Mutating a minibinder against a Phaeodactylibacter nucleotidyltransferase family protein

Target sequence: MLQEKRPWKEPDIGSKPLYLWIESKIKMEATIKLNKERILGFLENHKADLRRYKVRTIGLFGSYSRGEENNASDIDLLVEYETGQKTFDNFIGLIDYLEKSWGKSVELVTRESASKYILPYIEKEVEYVEVFH

Starting binder sequence: SEELEELEEELEEAIEELLEKMEEIYEEVFEENPEKKEEFLKLLEKKLEAGQYDSINILFYRAFKIVDPKIEDLLRPFFDLRVKLEEVEAQQ

A model of the two together, with the target as the first chain:
């Protein structure tokens, strides 16, 4: 027998098993480098998909909003759901959809759960897309 | 309020259940890298102290979904309980 089938190694928070790393690299090569304008444009152009997850508004903040991102940066989003529509499936489904689309880790902060301490700092830099009128 | 205190108690119990589940399966997730278990626990503690429960759901989902797809059965009630607490807080 050649050897055991083990997940190779080890991640830090952003690292992945070898096969996932290879898939991530292929996806990155096929995708134009993301920046603020491309992220906001994606959100504007895919509102029908965002509506499937019951998103009312979604905003970009953090390093991508400030133009300070690097290859390890997560995409930070502030999300507001339709009333009564913040569910596990809508929340996790949105994360899966966006991560598959962008090949980058996404951190979602929901407006309903945002700390009153941190929300003012987010509001200073967030750029919103309205999904529902 | 009395309703908020009851919901907060239920949330604490749900967090304990998540931690117990993690102890049952963490060996499968972190076996090849015990240093990553320590990093995961530090990150979890930080998020708990900050009350960032949405982020806790993401953390658990990413770490455990491949190893135990049933982790969603634990995460969904935890998430929904937090949503209920948020709704009660908004009414009070």
């Amino acid at each position: 027998m050649l050897q055991e089938k083990r997940p190779w190694k080890e991640p830090d928070i952003g690292s992945k098993p070898l096969y996932l790393w290879i898939e991530s690299k292929i996806k990155m090569e096929a995708t134009i480098k993301l920046n603020k304008e491309r992220i906001l444009g994606f959100l504007e152009n895919h509102k029908a998909d965002l509506r499937r997850y019951k998103v009312r508004t979604i905003g970009l903040f953090g390093s991508y909003s400030r133009g300070e991102e690097n290859n390890a940066s997560d995409i930070d989003l502030l999300v507001e759901y339709e009333t009564g529509q913040k569910t596990f499936d809508n929340f996790i489904g949105l994360i899966d959809y966006l991560e598959k689309s962008w090949g980058k880790s996404v951190e979602l902060v929901t407006r309903e759960s945002a700390s009153k301490y941190i929300l003012p700092y987010i509001e200073k830099e967030v750029e919103y897309v309205e999904v529902f009128h | 309020s009395e309703e908020l205190e009851e919901l907060e108690e239920e949330l604490e119990e749900a967090i304990e259940e998540l931690l117990e589940k993690m102890e049952e399966i963490y060996e499968e997730v972190f076996e090849e890298n015990p240093e990553k278990k320590e990093e995961f626990l530090k990150l979890l503690e930080k998020k708990l102290e900050a009350g960032q429960y949405d982020s806790i759901n993401i953390l658990f989902y990413r770490a455990f979904k491949i190893v135990d797809p049933k982790i969603e059965d634990l995460l969904r009630p935890f998430f929904d309980l937090r949503v209920k607490l948020e709704e009660v807080e908004a009414q009070q």

All structures and effects described here are predictions from a structural model, plausible but untested by experiment.

1. Problem: How does a mutant with R62K and R82I compare with the starting binder?

Solution: It is predicted to bind better and becomes the running best. On binder helix 3, Lys62 keeps arginine's salt bridge to target Glu99 and hydrogen bond to the Val106 backbone, but trades the Glu107 salt bridge for a hydrogen bond to Ser105. On helix 4, Ile82 grazes target Lys86, where arginine had no lasting contact. Either mutation could be responsible.

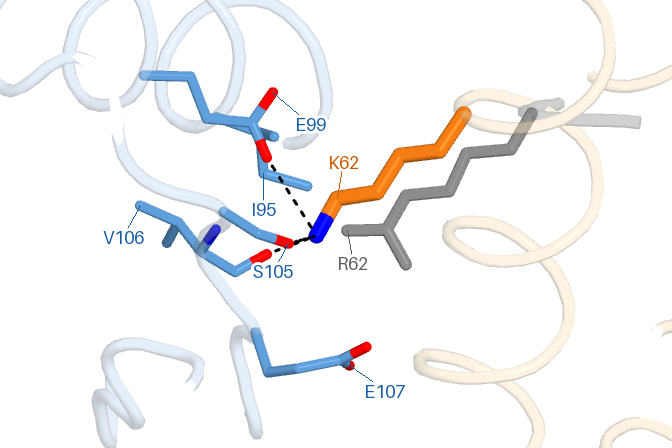
R62K near target Glu99, Ser105, Val106 and Glu107, with the old side chain gray, the new one orange and target residues blue. The close-ups each come from a single predicted structure, whose polar contacts are dashed; the text counts only contacts that most of the models share.

2. Problem: What happens when E32D, Y61K and F79I are added?

Solution: The mutant is predicted to bind far worse, and no reliable complex emerges. Binder Glu32 lies outside the interface, but Tyr61 rests against target Ile92 and hydrogen-bonds to Asp96, while Phe79 covers Lys86, Thr87, Phe88 and Phe91. Losing these aromatic rings probably leaves hydrophobic surface poorly covered.

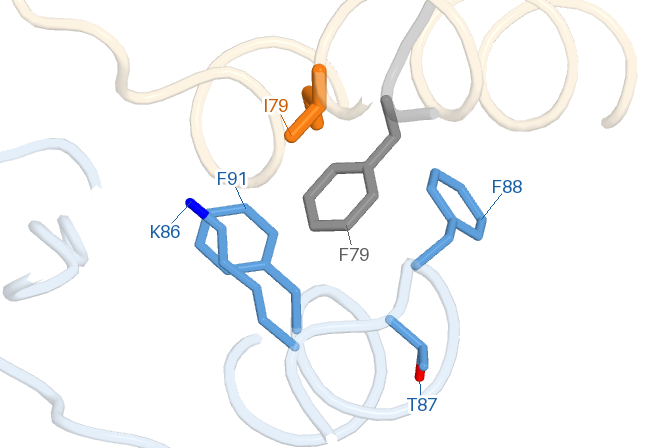
F79I, laid onto the earlier design's pose, near target Lys86, Thr87, Phe88 and Phe91.

3. Problem: What does D54K do on binder helix 3?

Solution: The predicted effect is negative. Aspartate forms a salt bridge with target Lys86 and hydrogen bonds to Thr110 and Ser113. Lysine retains only the Phe91 contact and puts a positive charge beside Lys86. The binder shifts, losing its hydrogen bonds to target Glu107 and Ser105 too. Charge repulsion is a likely cause.

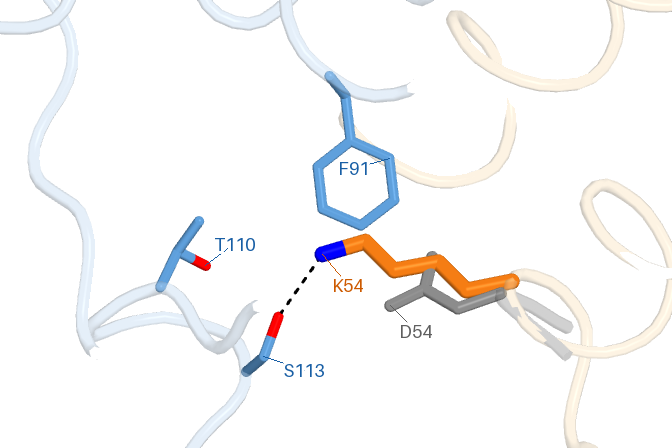
D54K near target Phe91, Thr110 and Ser113, with the old binder laid onto the new pose.

4. Problem: How does E86P, on binder helix 4, affect the complex?

Solution: It is predicted to impair binding. Proline still touches target Glu112 but gives up glutamate's Lys86 salt bridge and Ser113 contact, and it may distort the helix. The binder moves, gaining contact with target Leu18 while its Arg76 loses a salt bridge to Asp89.

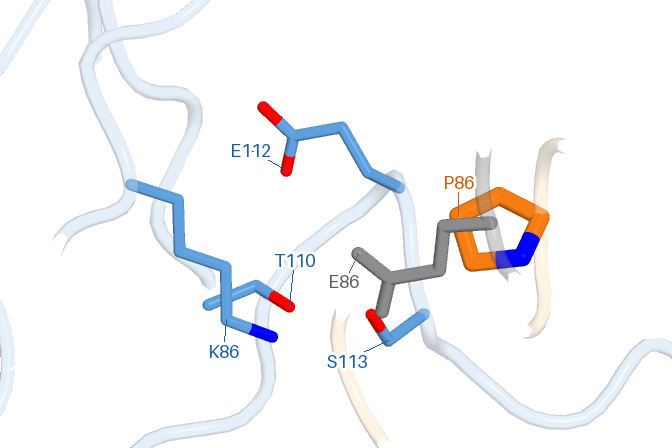
E86P near target Lys86, Thr110, Glu112 and Ser113.

5. Problem: What follows from E32H, on binder helix 1?

Solution: Predicted binding is essentially unchanged, and the running best stands. Neither glutamate nor histidine makes lasting contact with the target, which probably explains the tolerance.

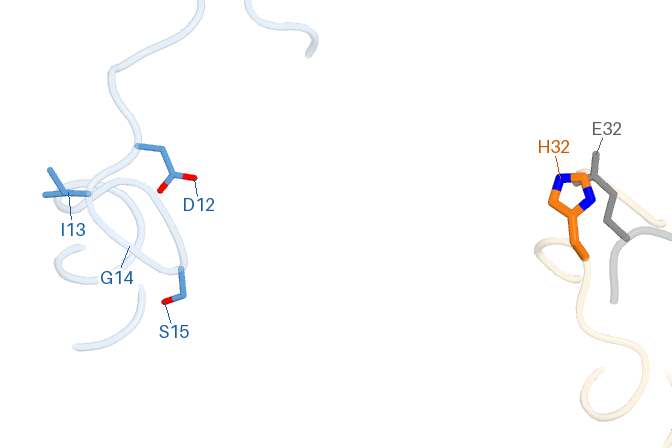
E32H with target Asp12, Ile13, Gly14 and Ser15.

6. Problem: What is the effect of I58T, on binder helix 3?

Solution: It is predicted to boost binding and joins the running best. Isoleucine touches target Phe91, Ile95 and Leu108, whereas threonine keeps only Ile95. The binder resettles, with its Asp54 lying against target Ser113. Lost hydrophobic contact does not explain a gain, though the smaller side chain may let the helix sit more comfortably.

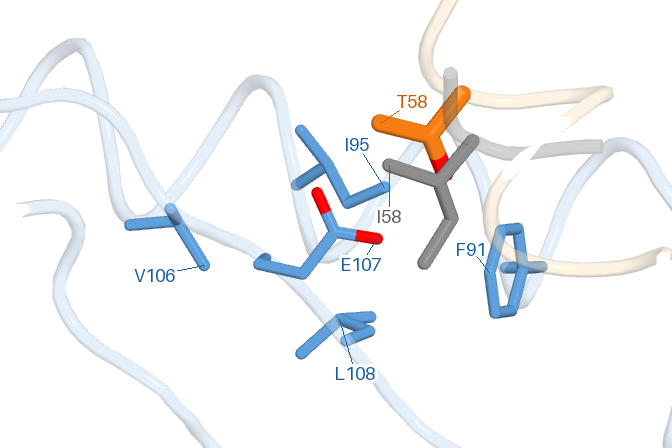
I58T near target Phe91, Ile95, Val106, Glu107 and Leu108.

7. Problem: How does a mutant with N57L, F79M and E86D fare?

Solution: It is predicted to bind better and becomes the running best. On binder helix 3, Asn57 touched target Phe88; Leu57 instead meets Phe91 and Ile92, a natural hydrophobic match. Flexible Met79 preserves phenylalanine's contacts. Asp86 keeps the salt bridge to target Lys86 and adds a hydrogen bond to Ser113, while binder Asp54 gains one to the Thr110 backbone. The credit cannot be divided among the mutations.

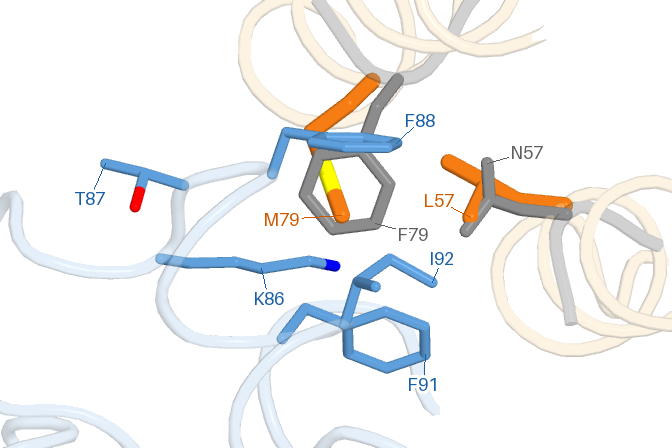
F79M and N57L near target Lys86, Thr87, Phe88, Phe91 and Ile92.

8. Problem: What do K47F, L57F and D86E do together?

Solution: They are predicted to diminish binding. On binder helix 2, Phe47 only brushes target Glu107, lysine's salt-bridge partner. Phe57 adds Phe88 to leucine's contacts, and Glu86 keeps aspartate's polar bonds. The binder shifts and its Met79 leaves target Thr87, perhaps because the larger side chains fit less well.

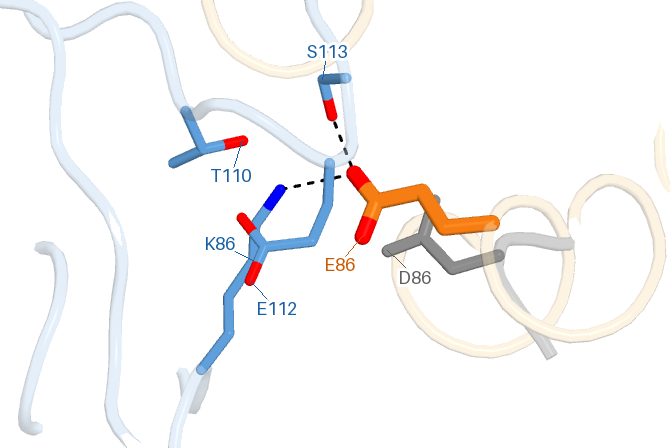
D86E near target Lys86, Thr110, Glu112 and Ser113, with the old binder laid onto the new pose.

9. Problem: What does K47E do by itself?

Solution: The predicted effect is neutral, and the mutation is not kept. The salt bridge to target Glu107 disappears, while a shift lets binder Gln52 hydrogen-bond to the Ser115 backbone. The bridge seems dispensable, or the new bond offsets its loss.

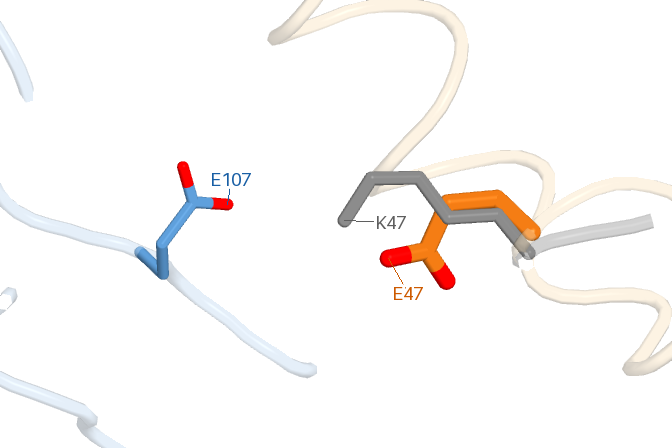
K47E with target Glu107.

10. Problem: How does the binder respond to K47R, T58I and L75Y?

Solution: The predicted effect is strongly negative. Binder Arg47 only skims target Glu107, and Tyr75, on helix 4, touches Phe88 as leucine does. Ile58 reaches beyond Ile95 to Phe91, Glu107 and Leu108, but binder Leu57 loses target Ile92. Bulk at 58 may unseat the helix, consistent with mutant 6, though the other mutations could contribute.

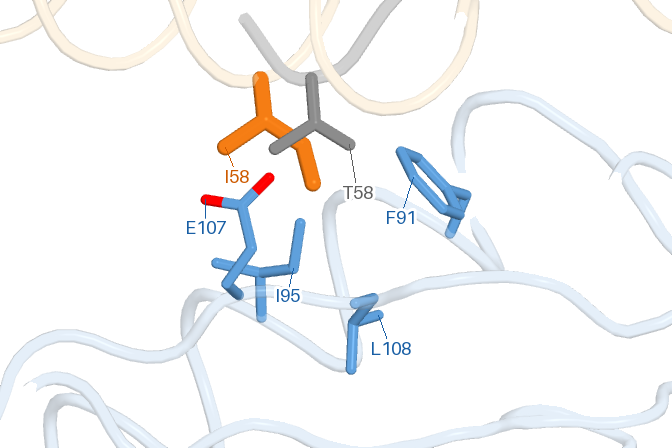
T58I near target Phe91, Ile95, Glu107 and Leu108.

11. Problem: What comes of combining A50G, D54S and R76F?

Solution: This mutant is predicted to bind much worse, and the model cannot place it with confidence. Binder Ala50, on helix 2, only grazes target Ser115. However, serine cannot reproduce Asp54's salt bridge to target Lys86, nor phenylalanine Arg76's to Asp89. Losing these charge pairs is a plausible cause.

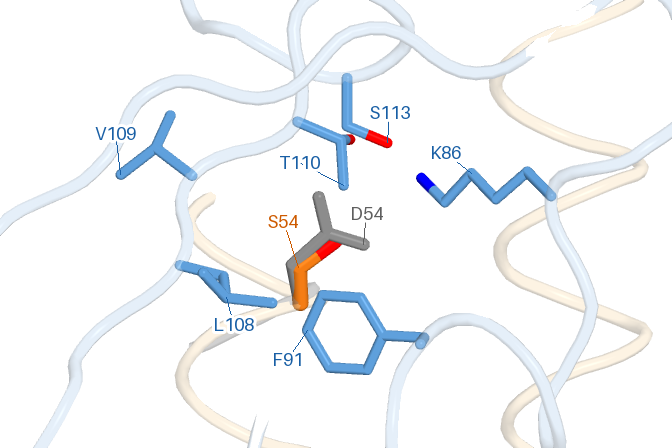
D54S, laid onto the earlier design's pose, near target Lys86, Phe91, Thr110 and Ser113.

12. Problem: How do E72D, L75I and D86E, all on binder helix 4, affect binding?

Solution: They are predicted to impair it severely. Asp72 and Ile75 still touch target Phe88, and Glu86 keeps the Lys86 salt bridge but not the Ser113 hydrogen bond. In the shifted complex, binder Asp54 loses its bond to the Thr110 backbone and Met79 loses Thr87. Even conservative changes apparently add up, although the contacts hardly explain so large a drop.

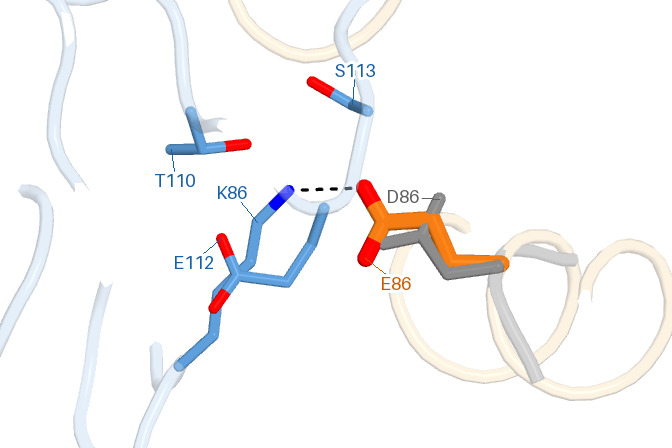
D86E near target Lys86, Thr110, Glu112 and Ser113, with the old binder laid onto the new pose.

13. Problem: What is expected of L57A, L75Q and D86F?

Solution: The mutant is predicted to bind far worse. Binder Ala57 no longer reaches target Phe91 and Ile92, and polar Gln75 replaces leucine against Phe88. Phe86 stays beside Glu112 and Ser113 but forms neither aspartate's salt bridge nor its hydrogen bond. Hydrophobic and polar matching probably both suffer.

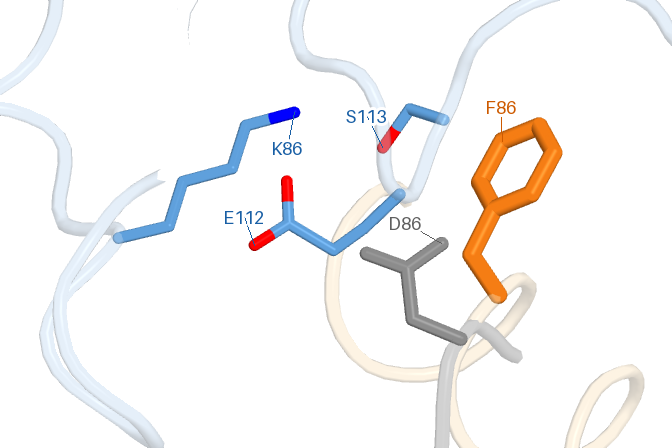
D86F near target Lys86, Glu112 and Ser113.

14. Problem: Where do Q52M, D54F and L75G leave the binder?

Solution: The predicted effect is strongly negative, with no dependable arrangement of the complex. In the running best, loop residue Gln52 touches target Ile118, Asp54 bonds to Lys86 and Thr110, and Leu75 meets Phe88. Phenylalanine cannot make aspartate's polar bonds, and glycine removes a hydrophobic side chain and may loosen helix 4.

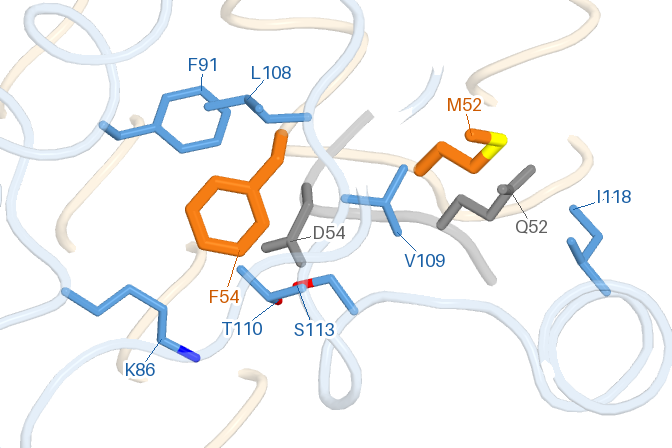
D54F and Q52M near target Lys86, Phe91, Thr110, Ser113 and Ile118.

15. Problem: What does pairing K62F with L75Y do?

Solution: It is predicted to diminish binding sharply, leaving the binder's placement uncertain. Phenylalanine cannot replace binder Lys62's polar bonds to target Glu99, Ser105 and Val106. Tyr75 may also be too bulky beside target Phe88; it appears in mutant 10 as well, but never alone.

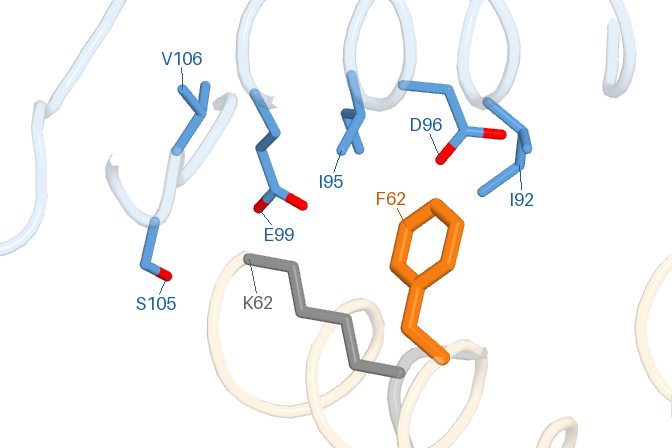
K62F, laid onto the earlier design's pose, near target Asp96, Glu99, Ser105 and Val106.

16. Problem: How does a mutant with K47H, L57M and E72F compare?

Solution: It is predicted to bind worse. Binder His47 loses target Glu107, a loss tolerated in mutant 9. Met57 adds Phe88 to leucine's contacts, Phe72 touches Phe88 as glutamate does, and the binder shifts. These contacts give no clear reason for the decline.

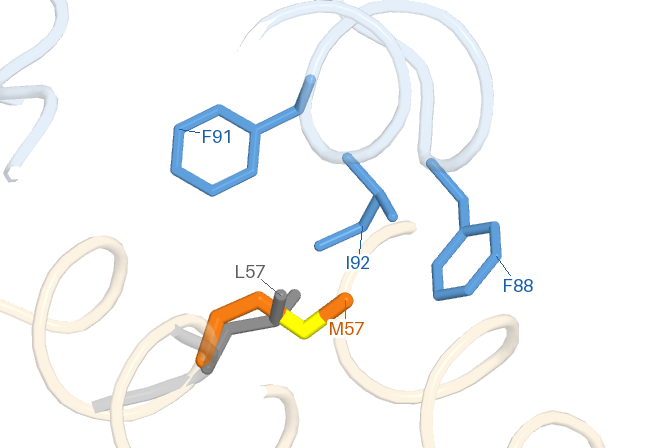
L57M near target Phe88, Phe91 and Ile92.

17. Problem: What does R76F do alone on binder helix 4?

Solution: The predicted effect is negative. Phenylalanine keeps arginine's contact with target Phe88 but loses the Asp89 salt bridge, and binder Leu57 slips off target Ile92. This site appears to favor a side chain that offers both a nonpolar stem and a positive tip.

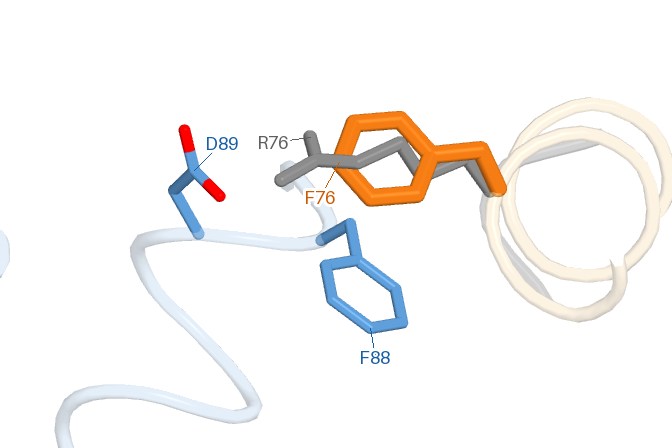
R76F near target Phe88 and Asp89.

18. Problem: What results from K62V, M79F and D86E?

Solution: The combination is predicted to impair binding greatly. Binder Val62 only brushes target Trp21 and Glu99, forfeiting lysine's polar bonds. Phe79 matches methionine's contacts, while Glu86 loses the Ser113 hydrogen bond. Binder Leu57 also leaves target Ile92, and Val83 leaves Lys86. Since Phe79 and Glu86 were present in earlier running bests, Val62 is the likeliest cause, though it is not isolated.

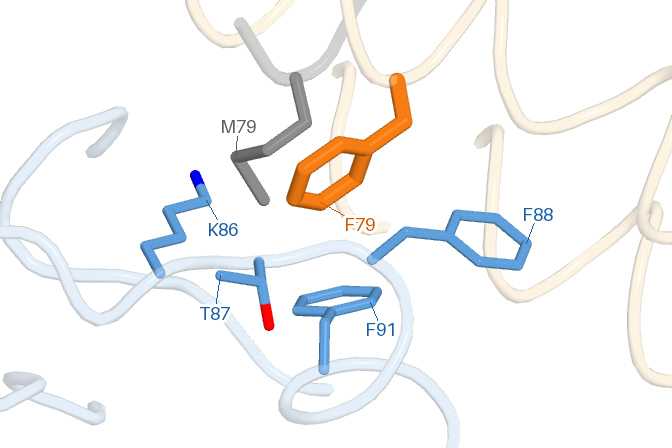
M79F near target Lys86, Thr87, Phe88 and Phe91.

The overall best is mutant 7, carrying N57L, I58T, R62K, F79M, R82I and E86D. It is predicted to bind far better than the start, with a confidently modelled interface.

Final binder sequence: SEELEELEEELEEAIEELLEKMEEIYEEVFEENPEKKEEFLKLLEKKLEAGQYDSILTLFYKAFKIVDPKIEDLLRPFMDLIVKLDEVEAQQ

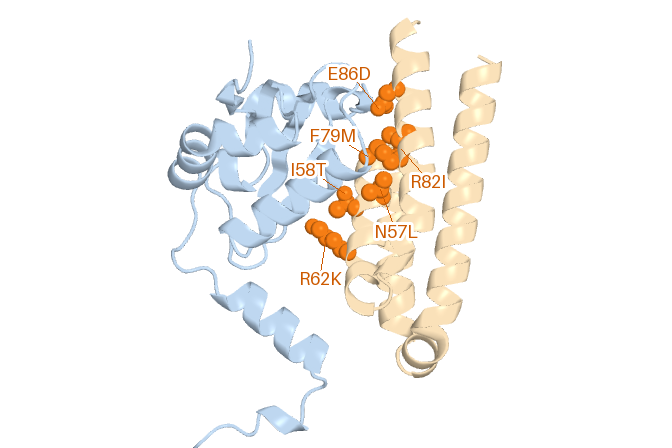
The final complex, with the target pale blue, the binder pale orange and side chains that differ from the start as orange spheres.

The predictions favor a closely fitted hydrophobic centre over target Phe88, Phe91, Ile92 and Ile95. The binder supplies it with Leu57, Leu75, methionine at 79 (phenylalanine also serves) and Tyr61, which additionally hydrogen-bonds to target Asp96. At binder position 58, the smaller threonine is preferred to isoleucine.

Around that centre, the predictions favor complementary charges. Acidic binder residues at 54 and 86, both aspartate in the best design, pair with target Lys86 and hydrogen-bond to Thr110 and Ser113, respectively. Binder Lys62, Lys65 and Arg76 meet target Glu99, Asp96 and Asp89. Binder positions 32 and 47 look more forgiving.

The predictions disfavor a positive charge at binder position 54, proline at 86 and loss of the positive charge at 76. Mutants with a nonpolar residue at 62, or any tested replacement for Leu57 or Leu75, also fare worse, although those mutations always come with others. Touching more target residues does not by itself improve predicted binding.